Our starting design is a nanobody of 124 residues, modelled against a winged helix-turn-helix domain-containing protein from Aminiphilus. It sits on a largely helical surface, holding on through CDR2 and CDR3.

Here is the target: MEVSQVLSVETIGEAAGVVWSHLSENGRTTLTALHKAIPLPDRLVDTAVGWLAREKKIAFETEGRTTYLFLL

And here is the starting nanobody: QVQLVESGGGLVQAGDSLRLACAASGIAVSSYVIGWFRQAPGKEREYIARIFGLFGVAYYADSVKGRYTISRDNAKNTAYLQMNSLKPEDTANYYCAAKSYRVLGPGEEDFAYWGQGTQVTVSS

In silico complex, binder last:
């Protein structure tokens, strides 16, 4: 069942705050771990990561085949 | 005009529970982040918890994890703080506050709107 169709500036913006809060408490993570930890649809979490990246609040780091994200 | 009004404070004994309410007007709780802070005598104001109004996702300071629960009822435009297993060190003036979802971080400087506070006193 798809639950990701509620995309808007407001839902993405609030989701960005949630993702930021998770990273602030837990430090560096993978996108897969983020999806498991945050009680929001994966699609919405992905757009929230994009919001934070655009605002220069996060950076990405690749080690082998794994990509990590973390707060700047 | 935005107004936040806290209620539910009082004098209780250690081990008791209390539920605080933060009634909002001038903003929709569903569009804001609602936070609770407290200030004990002689101490700086301390962040306790916040809830994202649209999705209901909540975060807690370590000092209250497991004992406090923040919630909201968007139909009543009200946020709540359920406090269980109260200790004398929880004695403080409790404030609710609100900020835009766009403002990051749980610091008191990030919150634009504040209530007047409600006193909670926990005797041993």
């Amino acid at each position: 069942m798809e639950v990701s169709q509620v995309l808007s500036v407001e839902t993405i913006g609030e989701a960005a705050g949630v993702v930021w809060s998770h990273l602030s408490e837990n430090g560096r993570t993978t996108l897969t771990a983020l999806h498991k930890a945050i009680p929001l649809p994966d699609r919405l979490v992905d757009t929230a990561v994009g919001w934070l990246a655009r605002e220069k609040k996060i950076a990405f780091e690749t080690e082998g085949r794994t990509t990590y994200l973390f707060l700047l | 005009q935005v107004q936040l009004v806290e209620s539910g404070g009082g004098l209780v004994q250690a081990g008791d529970s209390l539920r605080l309410a933060c009634a909002a007007s001038g903003i929709a709780v569903s569009s804001y982040v609602i936070g609770w802070f407290r200030q004990a005598p002689g101490k700086e104001r301390e962040y306790i918890a916040r809830i994202f109004g649209l999705f209901g996702v909540a975060y807690y300071a370590d000092s209250v994890k497991g004992r406090y629960t923040i919630s909201r009822d968007n139909a009543k435009n009200t946020a709540y703080l359920q406090m269980n297993s109260l200790k004398p060190e929880d004695t403080a003036n409790y404030y609710c506050a609100a900020k835009s979802y766009r403002v990051l971080g749980p610091g008191e400087e990030d919150f634009a709107y504040w209530g007047q506070g409600t006193q909670v006193t926990v005797s041993s």

Every structure and every verdict you will meet comes from computation, with no affinity measured. Numbering runs sequentially along each chain, rather than following an antibody scheme.

In CDR2, Leu54 and Phe55 lie against target Thr11 and hydrogen-bond through their backbone to target Glu14, while Phe55 also reaches target Leu40 and Leu44. Binder Arg50, Phe52, Val57 and Tyr59 continue along the same helix. In CDR3, Tyr101 rests on target Glu10, Gly13 and Glu14, Arg102 on target Trp51, and Leu104 and Pro106 on target Trp20.

We compare each mutant with the best design so far, the incumbent.

## Mutant 1: hydroxyls in and out

We begin with p.Phe52Tyr, p.Val57Thr and p.Tyr101Phe, and the mutant ranks far worse. The original residues all lean on one target helix, around Glu14 and Val18. With hydroxyls added at binder positions 52 and 57 and removed at 101, the model finds no convincing placement, so we cannot single out a cause.

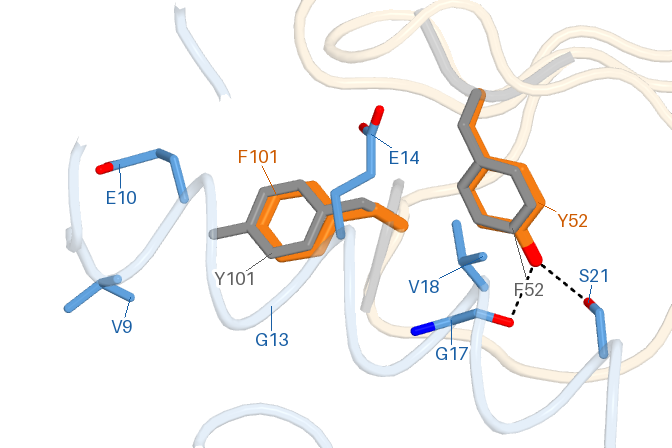
Here are p.Phe52Tyr and p.Tyr101Phe near target Glu10, Glu14 and Val18, with old side chains gray, new ones orange and target residues blue. The close-ups each come from a single predicted structure, whose polar contacts are dashed; the discussion ignores those that don't recur across predictions.

## Mutant 2: moving a ring within CDR3

Combining p.Tyr101Ile with p.Leu104Phe gives what is expected to be a weaker binder. Leu104 touches target Trp20 and Lys57, and phenylalanine adds Ala16, Gly17 and Leu52 on that surface. Meanwhile, the shorter Ile101 lets go of target Glu10. Either substitution could be responsible, and broader contact at one position evidently guarantees nothing.

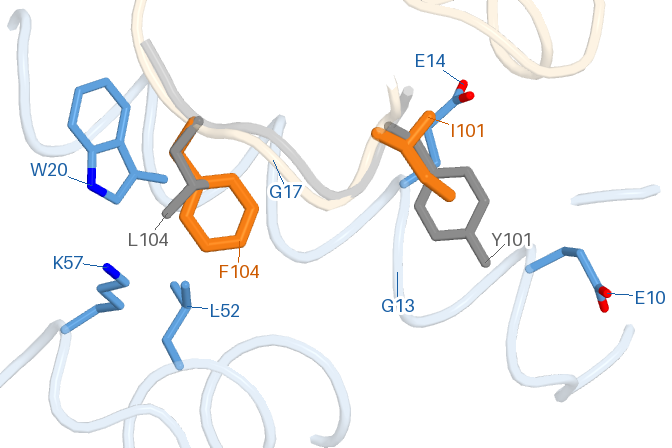
The substitutions p.Leu104Phe and p.Tyr101Ile appear with target Glu10, Glu14, Trp20 and Lys57.

## Mutant 3: arginine at 104

With p.Leu104Arg alone, the nanobody is less likely to bind, by the model. No reliable pose emerges. Leucine offers a nonpolar surface to target Trp20 and Lys57, and a positive charge so near that lysine is plausibly unwelcome.

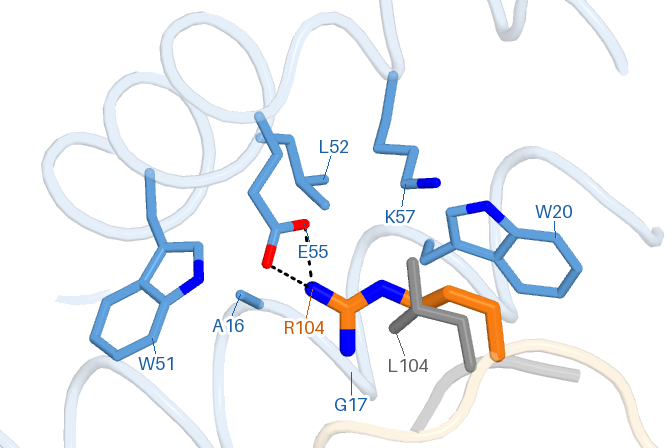
This view shows p.Leu104Arg among target Trp20, Trp51, Glu55 and Lys57.

## Mutant 4: aspartate at 56

Next comes p.Gly56Asp in CDR2, which ranks far worse. The glycine only grazes target Glu14, and the mutant has no dependable pose. The loop may need glycine's backbone freedom, or an acid may be poorly tolerated near that glutamate. The contacts don't settle it.

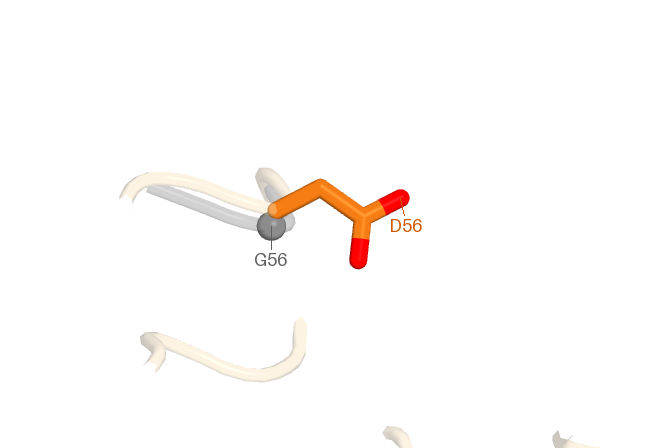
In this close-up of p.Gly56Asp, no target residue is near enough to be drawn.

## Mutant 5: tyrosine at 104

The substitution p.Leu104Tyr is expected to make a stronger binder. Tyrosine keeps leucine's contacts with target Trp20 and Lys57, extends to Gly17, Leu52 and Glu55, and hydrogen-bonds to Trp51 and Glu55. A ring with a polar tip seems well suited to this partly nonpolar, partly polar site. Although binder Tyr101 loses touch with target Glu10, this mutant becomes the incumbent.

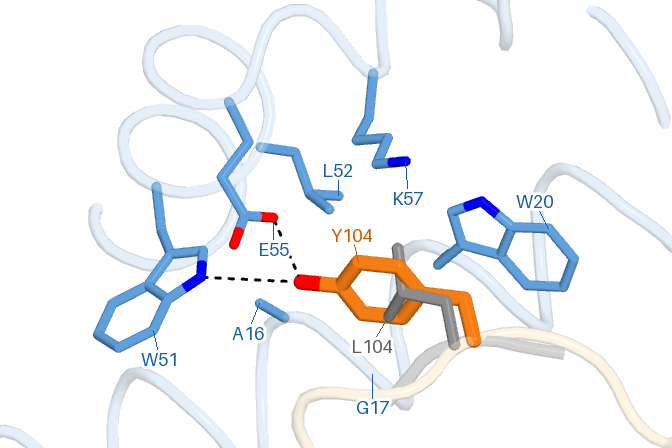
We see p.Leu104Tyr beside target Trp20, Trp51, Leu52, Glu55 and Lys57.

## Mutant 6: positions 53 and 104

Now take p.Gly53Asp with p.Tyr104Ile: the pair ranks far worse. The model cannot place this nanobody with any certainty. Isoleucine lacks the ring and hydroxyl that Tyr104 uses, and aspartate puts an acid where glycine skims target Glu14. Both are plausible liabilities.

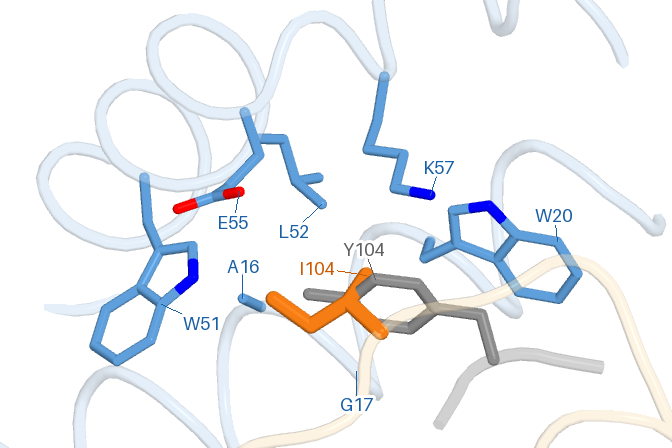
The substitution p.Tyr104Ile is shown with target Trp20, Trp51 and Glu55.

## Mutant 7: CDR1 and position 104

Together, p.Ala28Ser, p.Tyr32Arg and p.Tyr104Phe leave the design far less likely to bind, by the model. In CDR1, Ala28 has no lasting contact and Tyr32 only brushes target Glu14. Phe104 lacks the hydroxyl available to target Trp51 and Glu55, but without a trustworthy pose we cannot separate that loss from the CDR1 changes.

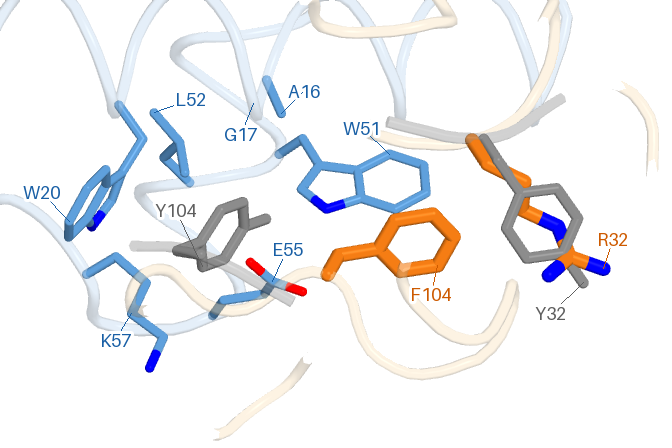
Laid onto the earlier design's pose, p.Tyr104Phe and p.Tyr32Arg are shown with target Trp20, Trp51 and Glu55.

## Mutant 8: tyrosine at 52

On its own, p.Phe52Tyr ranks about the same as the incumbent. The ring still covers target Glu14, Gly17 and Val18, and now hydrogen-bonds to Ser21 and the Gly17 backbone. Perhaps those bonds merely repay the cost of taking a hydroxyl out of water. We keep phenylalanine.

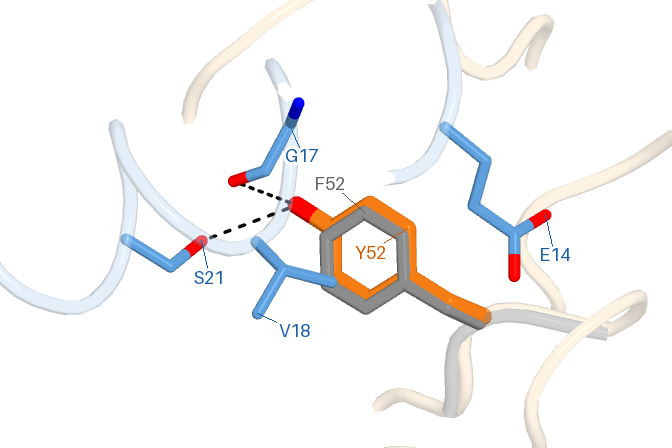
Here p.Phe52Tyr faces target Glu14, Gly17, Val18 and Ser21.

## Mutant 9: positions 54, 55 and 104

A mutant carrying p.Leu54Gly, p.Phe55His and p.Tyr104Leu is expected to be a far weaker binder. In the incumbent, Leu54 and Phe55 cover a patch that includes target Val3 and Thr11. These substitutions remove one side chain, make the other more polar and give up Tyr104's hydrogen bonds. No credible pose remains, perhaps because both loops lose their hold at once.

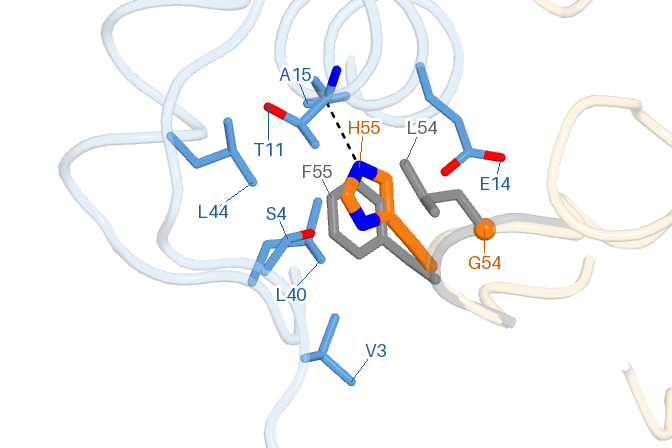
The substitutions p.Phe55His and p.Leu54Gly appear near target Val3, Thr11, Leu40 and Leu44.

## Mutant 10: positions 52, 55 and 102

With p.Phe52Tyr, p.Phe55Leu and p.Arg102Phe, the design ranks far better. Tyr52 hydrogen-bonds to the backbone of target Gly17. Leu55 keeps most of phenylalanine's partners, trading target Val3 for Ala15, and Phe102 replaces arginine against target Trp51.

The neighbours adjust too. Binder Gly53 gains a backbone hydrogen bond to target Glu14, Leu54 reaches target Glu10 and Tyr101 meets target Trp51, while binder Tyr59 leaves target Glu25. Since Tyr52 alone makes little difference, I suspect a better fit at 55 or the removal of charge at 102, but neither is isolated. All three substitutions enter the incumbent.

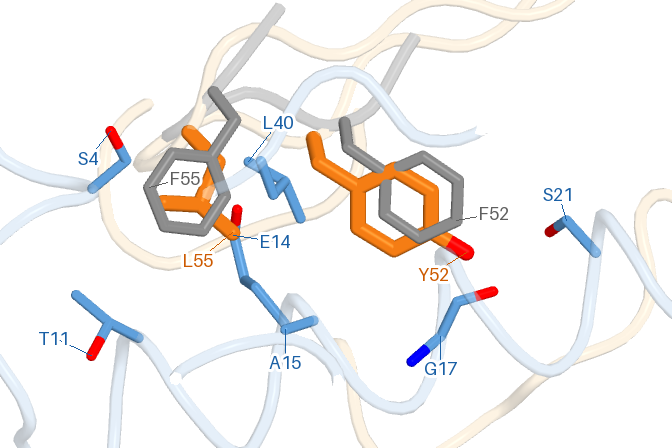
This view shows p.Phe55Leu and p.Phe52Tyr with target Thr11, Glu14, Ala15, Gly17 and Leu40.

## Mutant 11: positions 54, 55 and 105

Introducing p.Leu54Phe, p.Leu55Gln and p.Gly105Leu makes binding far less likely, by the model. There is no firm pose to inspect. Glutamine brings a polar amide to the spot facing target Leu40 and Leu44, while the other substitutions add bulk, one where Gly105 just brushes target Trp20. Any of these could upset the fit.

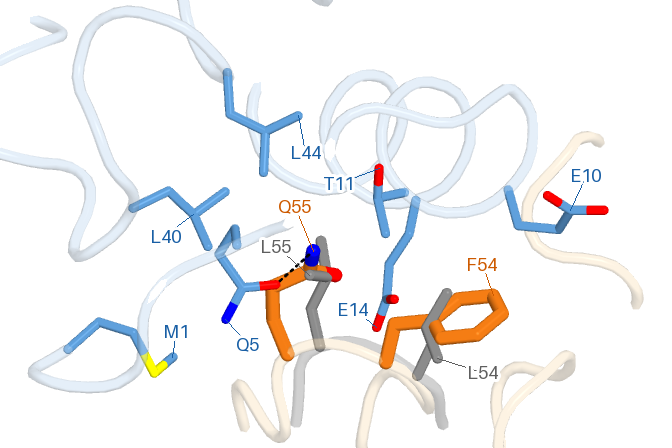
We see p.Leu55Gln and p.Leu54Phe around target Thr11, Glu14, Leu40 and Leu44.

## Mutant 12: positions 52, 104 and 105

The combination of p.Tyr52Trp, p.Tyr104Arg and p.Gly105Phe ranks far worse. Trp52 reaches target Ser21 but drops the hydrogen bond to Gly17. Arg104 makes no sustained contact, and Phe105 instead settles against target Trp20, Leu52 and Lys57, without tyrosine's hydrogen bonds. Binder Gly53 and Tyr59 lose hydrogen bonds as well. A new salt bridge from binder Arg50 to target Glu25 apparently cannot compensate.

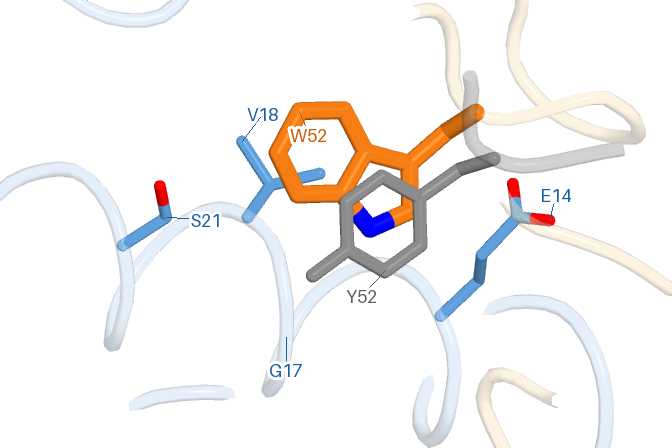
The substitution p.Tyr52Trp is drawn with target Glu14, Gly17, Val18 and Ser21.

## Mutant 13: positions 102 and 106

When p.Phe102Leu joins p.Pro106Ser, we get what is expected to be a stronger binder. Yet Leu102 only grazes target Trp51, where phenylalanine rested, and neither residue at 106 holds a steady contact. Binder Tyr101 also loses target Trp51, and Tyr104 loses target Ala16. The contacts don't explain this gain, though CDR3 may adopt its shape more easily. Both substitutions are carried forward.

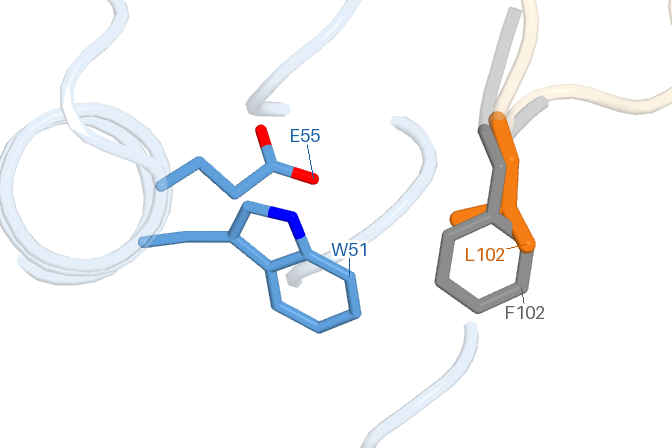
Here p.Phe102Leu is shown beside target Trp51 and Glu55.

## Mutant 14: glutamine at 50

The single substitution p.Arg50Gln ranks worse. Arginine hydrogen-bonds to target Ser21, which the shorter glutamine hardly reaches. Binder Tyr52 picks up a bond to that serine, but arginine's length or charge seems to offer something this does not replace.

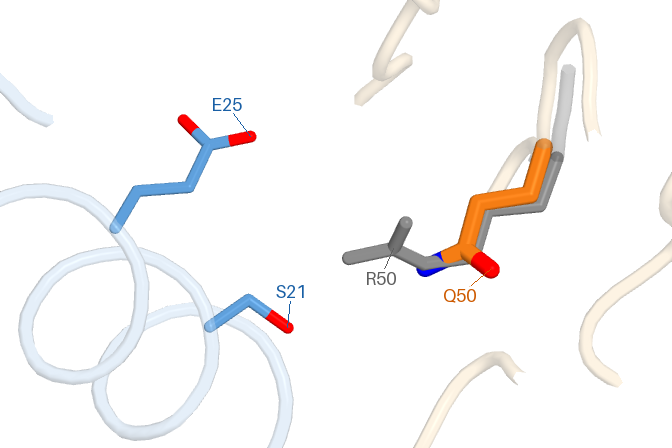
This close-up shows p.Arg50Gln with target Ser21 and Glu25.

## Mutant 15: histidine at 55

With p.Leu55His, we expect a far weaker binder. Histidine gains a hydrogen bond to target Glu14 but loses leucine's contacts with Val3 and Ser4. Elsewhere, binder Tyr52 and Tyr59 gain contacts, while Tyr104 loses its bond to target Trp51. The likely lesson is that a polar ring sits poorly against target Ala15, Leu40 and Leu44, even with a hydrogen-bond partner.

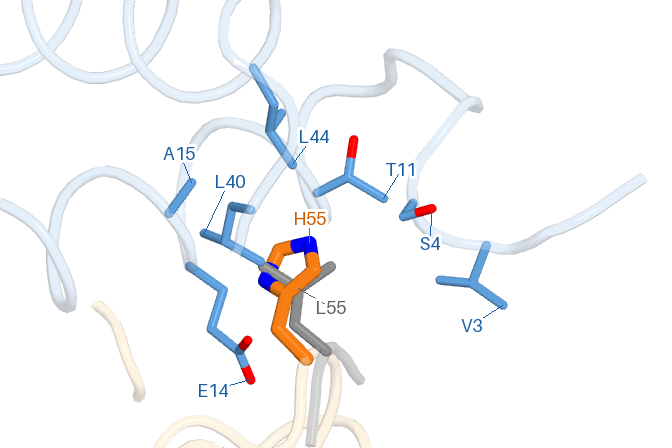
We see p.Leu55His among target Val3, Ser4, Glu14, Leu40 and Leu44.

## Mutant 16: positions 55 and 105

Pairing p.Leu55Lys with p.Gly105Ser leaves the nanobody far less likely to bind, by the model. No pose is predicted with confidence. A charge in leucine's largely nonpolar niche would fit the trouble we saw with histidine, although replacing the glycine beside target Trp20 may contribute.

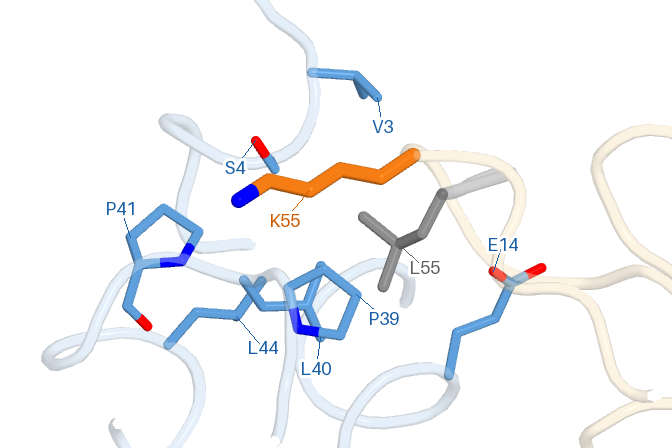
Laid onto the earlier design's pose, p.Leu55Lys appears with target Val3, Glu14, Leu40 and Leu44.

## Mutant 17: positions 52, 54 and 104

The mutant with p.Tyr52Phe, p.Leu54Ser and p.Tyr104Leu ranks far worse. Phe52 keeps its packing but loses the bond to target Gly17. Ser54 retains the backbone bond to target Glu14 while shedding leucine's packing, and neighbouring Leu55 slips off target Leu44. Leu104 gives up the bonds to target Trp51 and Glu55. Given the earlier single substitutions at 52 and 104, the latter looks costlier, and Ser54 may add to the loss.

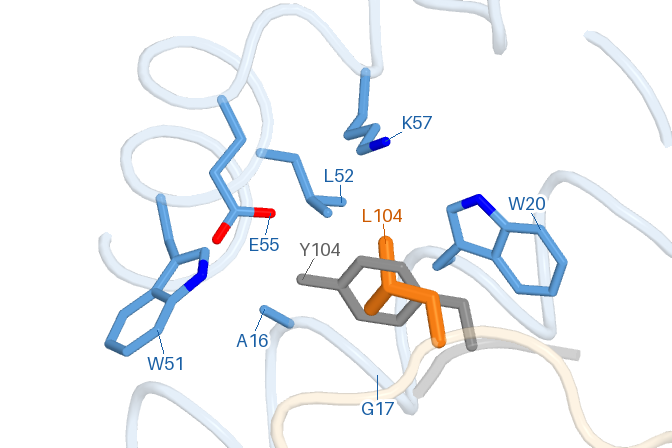
The substitution p.Tyr104Leu is shown with target Trp20, Trp51, Leu52, Glu55 and Lys57.

## What this target wants

The best design overall is mutant 13, which ranks far better than the start and has a confidently predicted interface. It carries p.Phe52Tyr, p.Phe55Leu, p.Arg102Leu, p.Leu104Tyr and p.Pro106Ser.

Its sequence is: QVQLVESGGGLVQAGDSLRLACAASGIAVSSYVIGWFRQAPGKEREYIARIYGLLGVAYYADSVKGRYTISRDNAKNTAYLQMNSLKPEDTANYYCAAKSYLVYGSGEEDFAYWGQGTQVTVSS

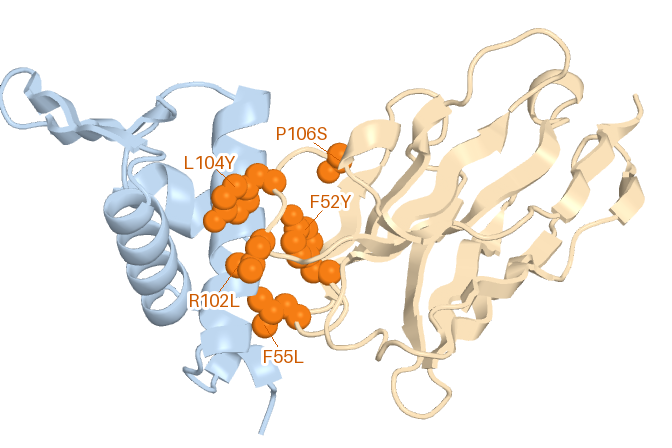
The final complex has the target in pale blue and the binder in pale orange, with side chains that differ from the start as orange spheres.

The predictions favor a nonpolar CDR2 tip, with leucines at 54 and 55 covering target Val3, Thr11, Leu40 and Leu44 between them, and the backbone of binder residues 53 to 55 hydrogen-bonded to target Glu14. Along that helix, they favor phenylalanine or tyrosine at 52 and a long hydrogen-bond donor, arginine, at 50. Binder Val57, Tyr59 and Tyr101 complete this face, though none is tested alone.

In CDR3, the clearest preference is tyrosine at 104, with its ring against target Trp20 and hydrogen bonds to Trp51 and Glu55. Close packing from position 102 appears dispensable.

The predictions argue against polar or charged side chains at 55, arginine or a small aliphatic residue at 104, and aspartate at 56. The glycines at 53 and 105 are also safer kept, although that evidence comes only from combined substitutions. Above all, extra hydrogen bonds seem most useful here when the nonpolar packing around them is preserved.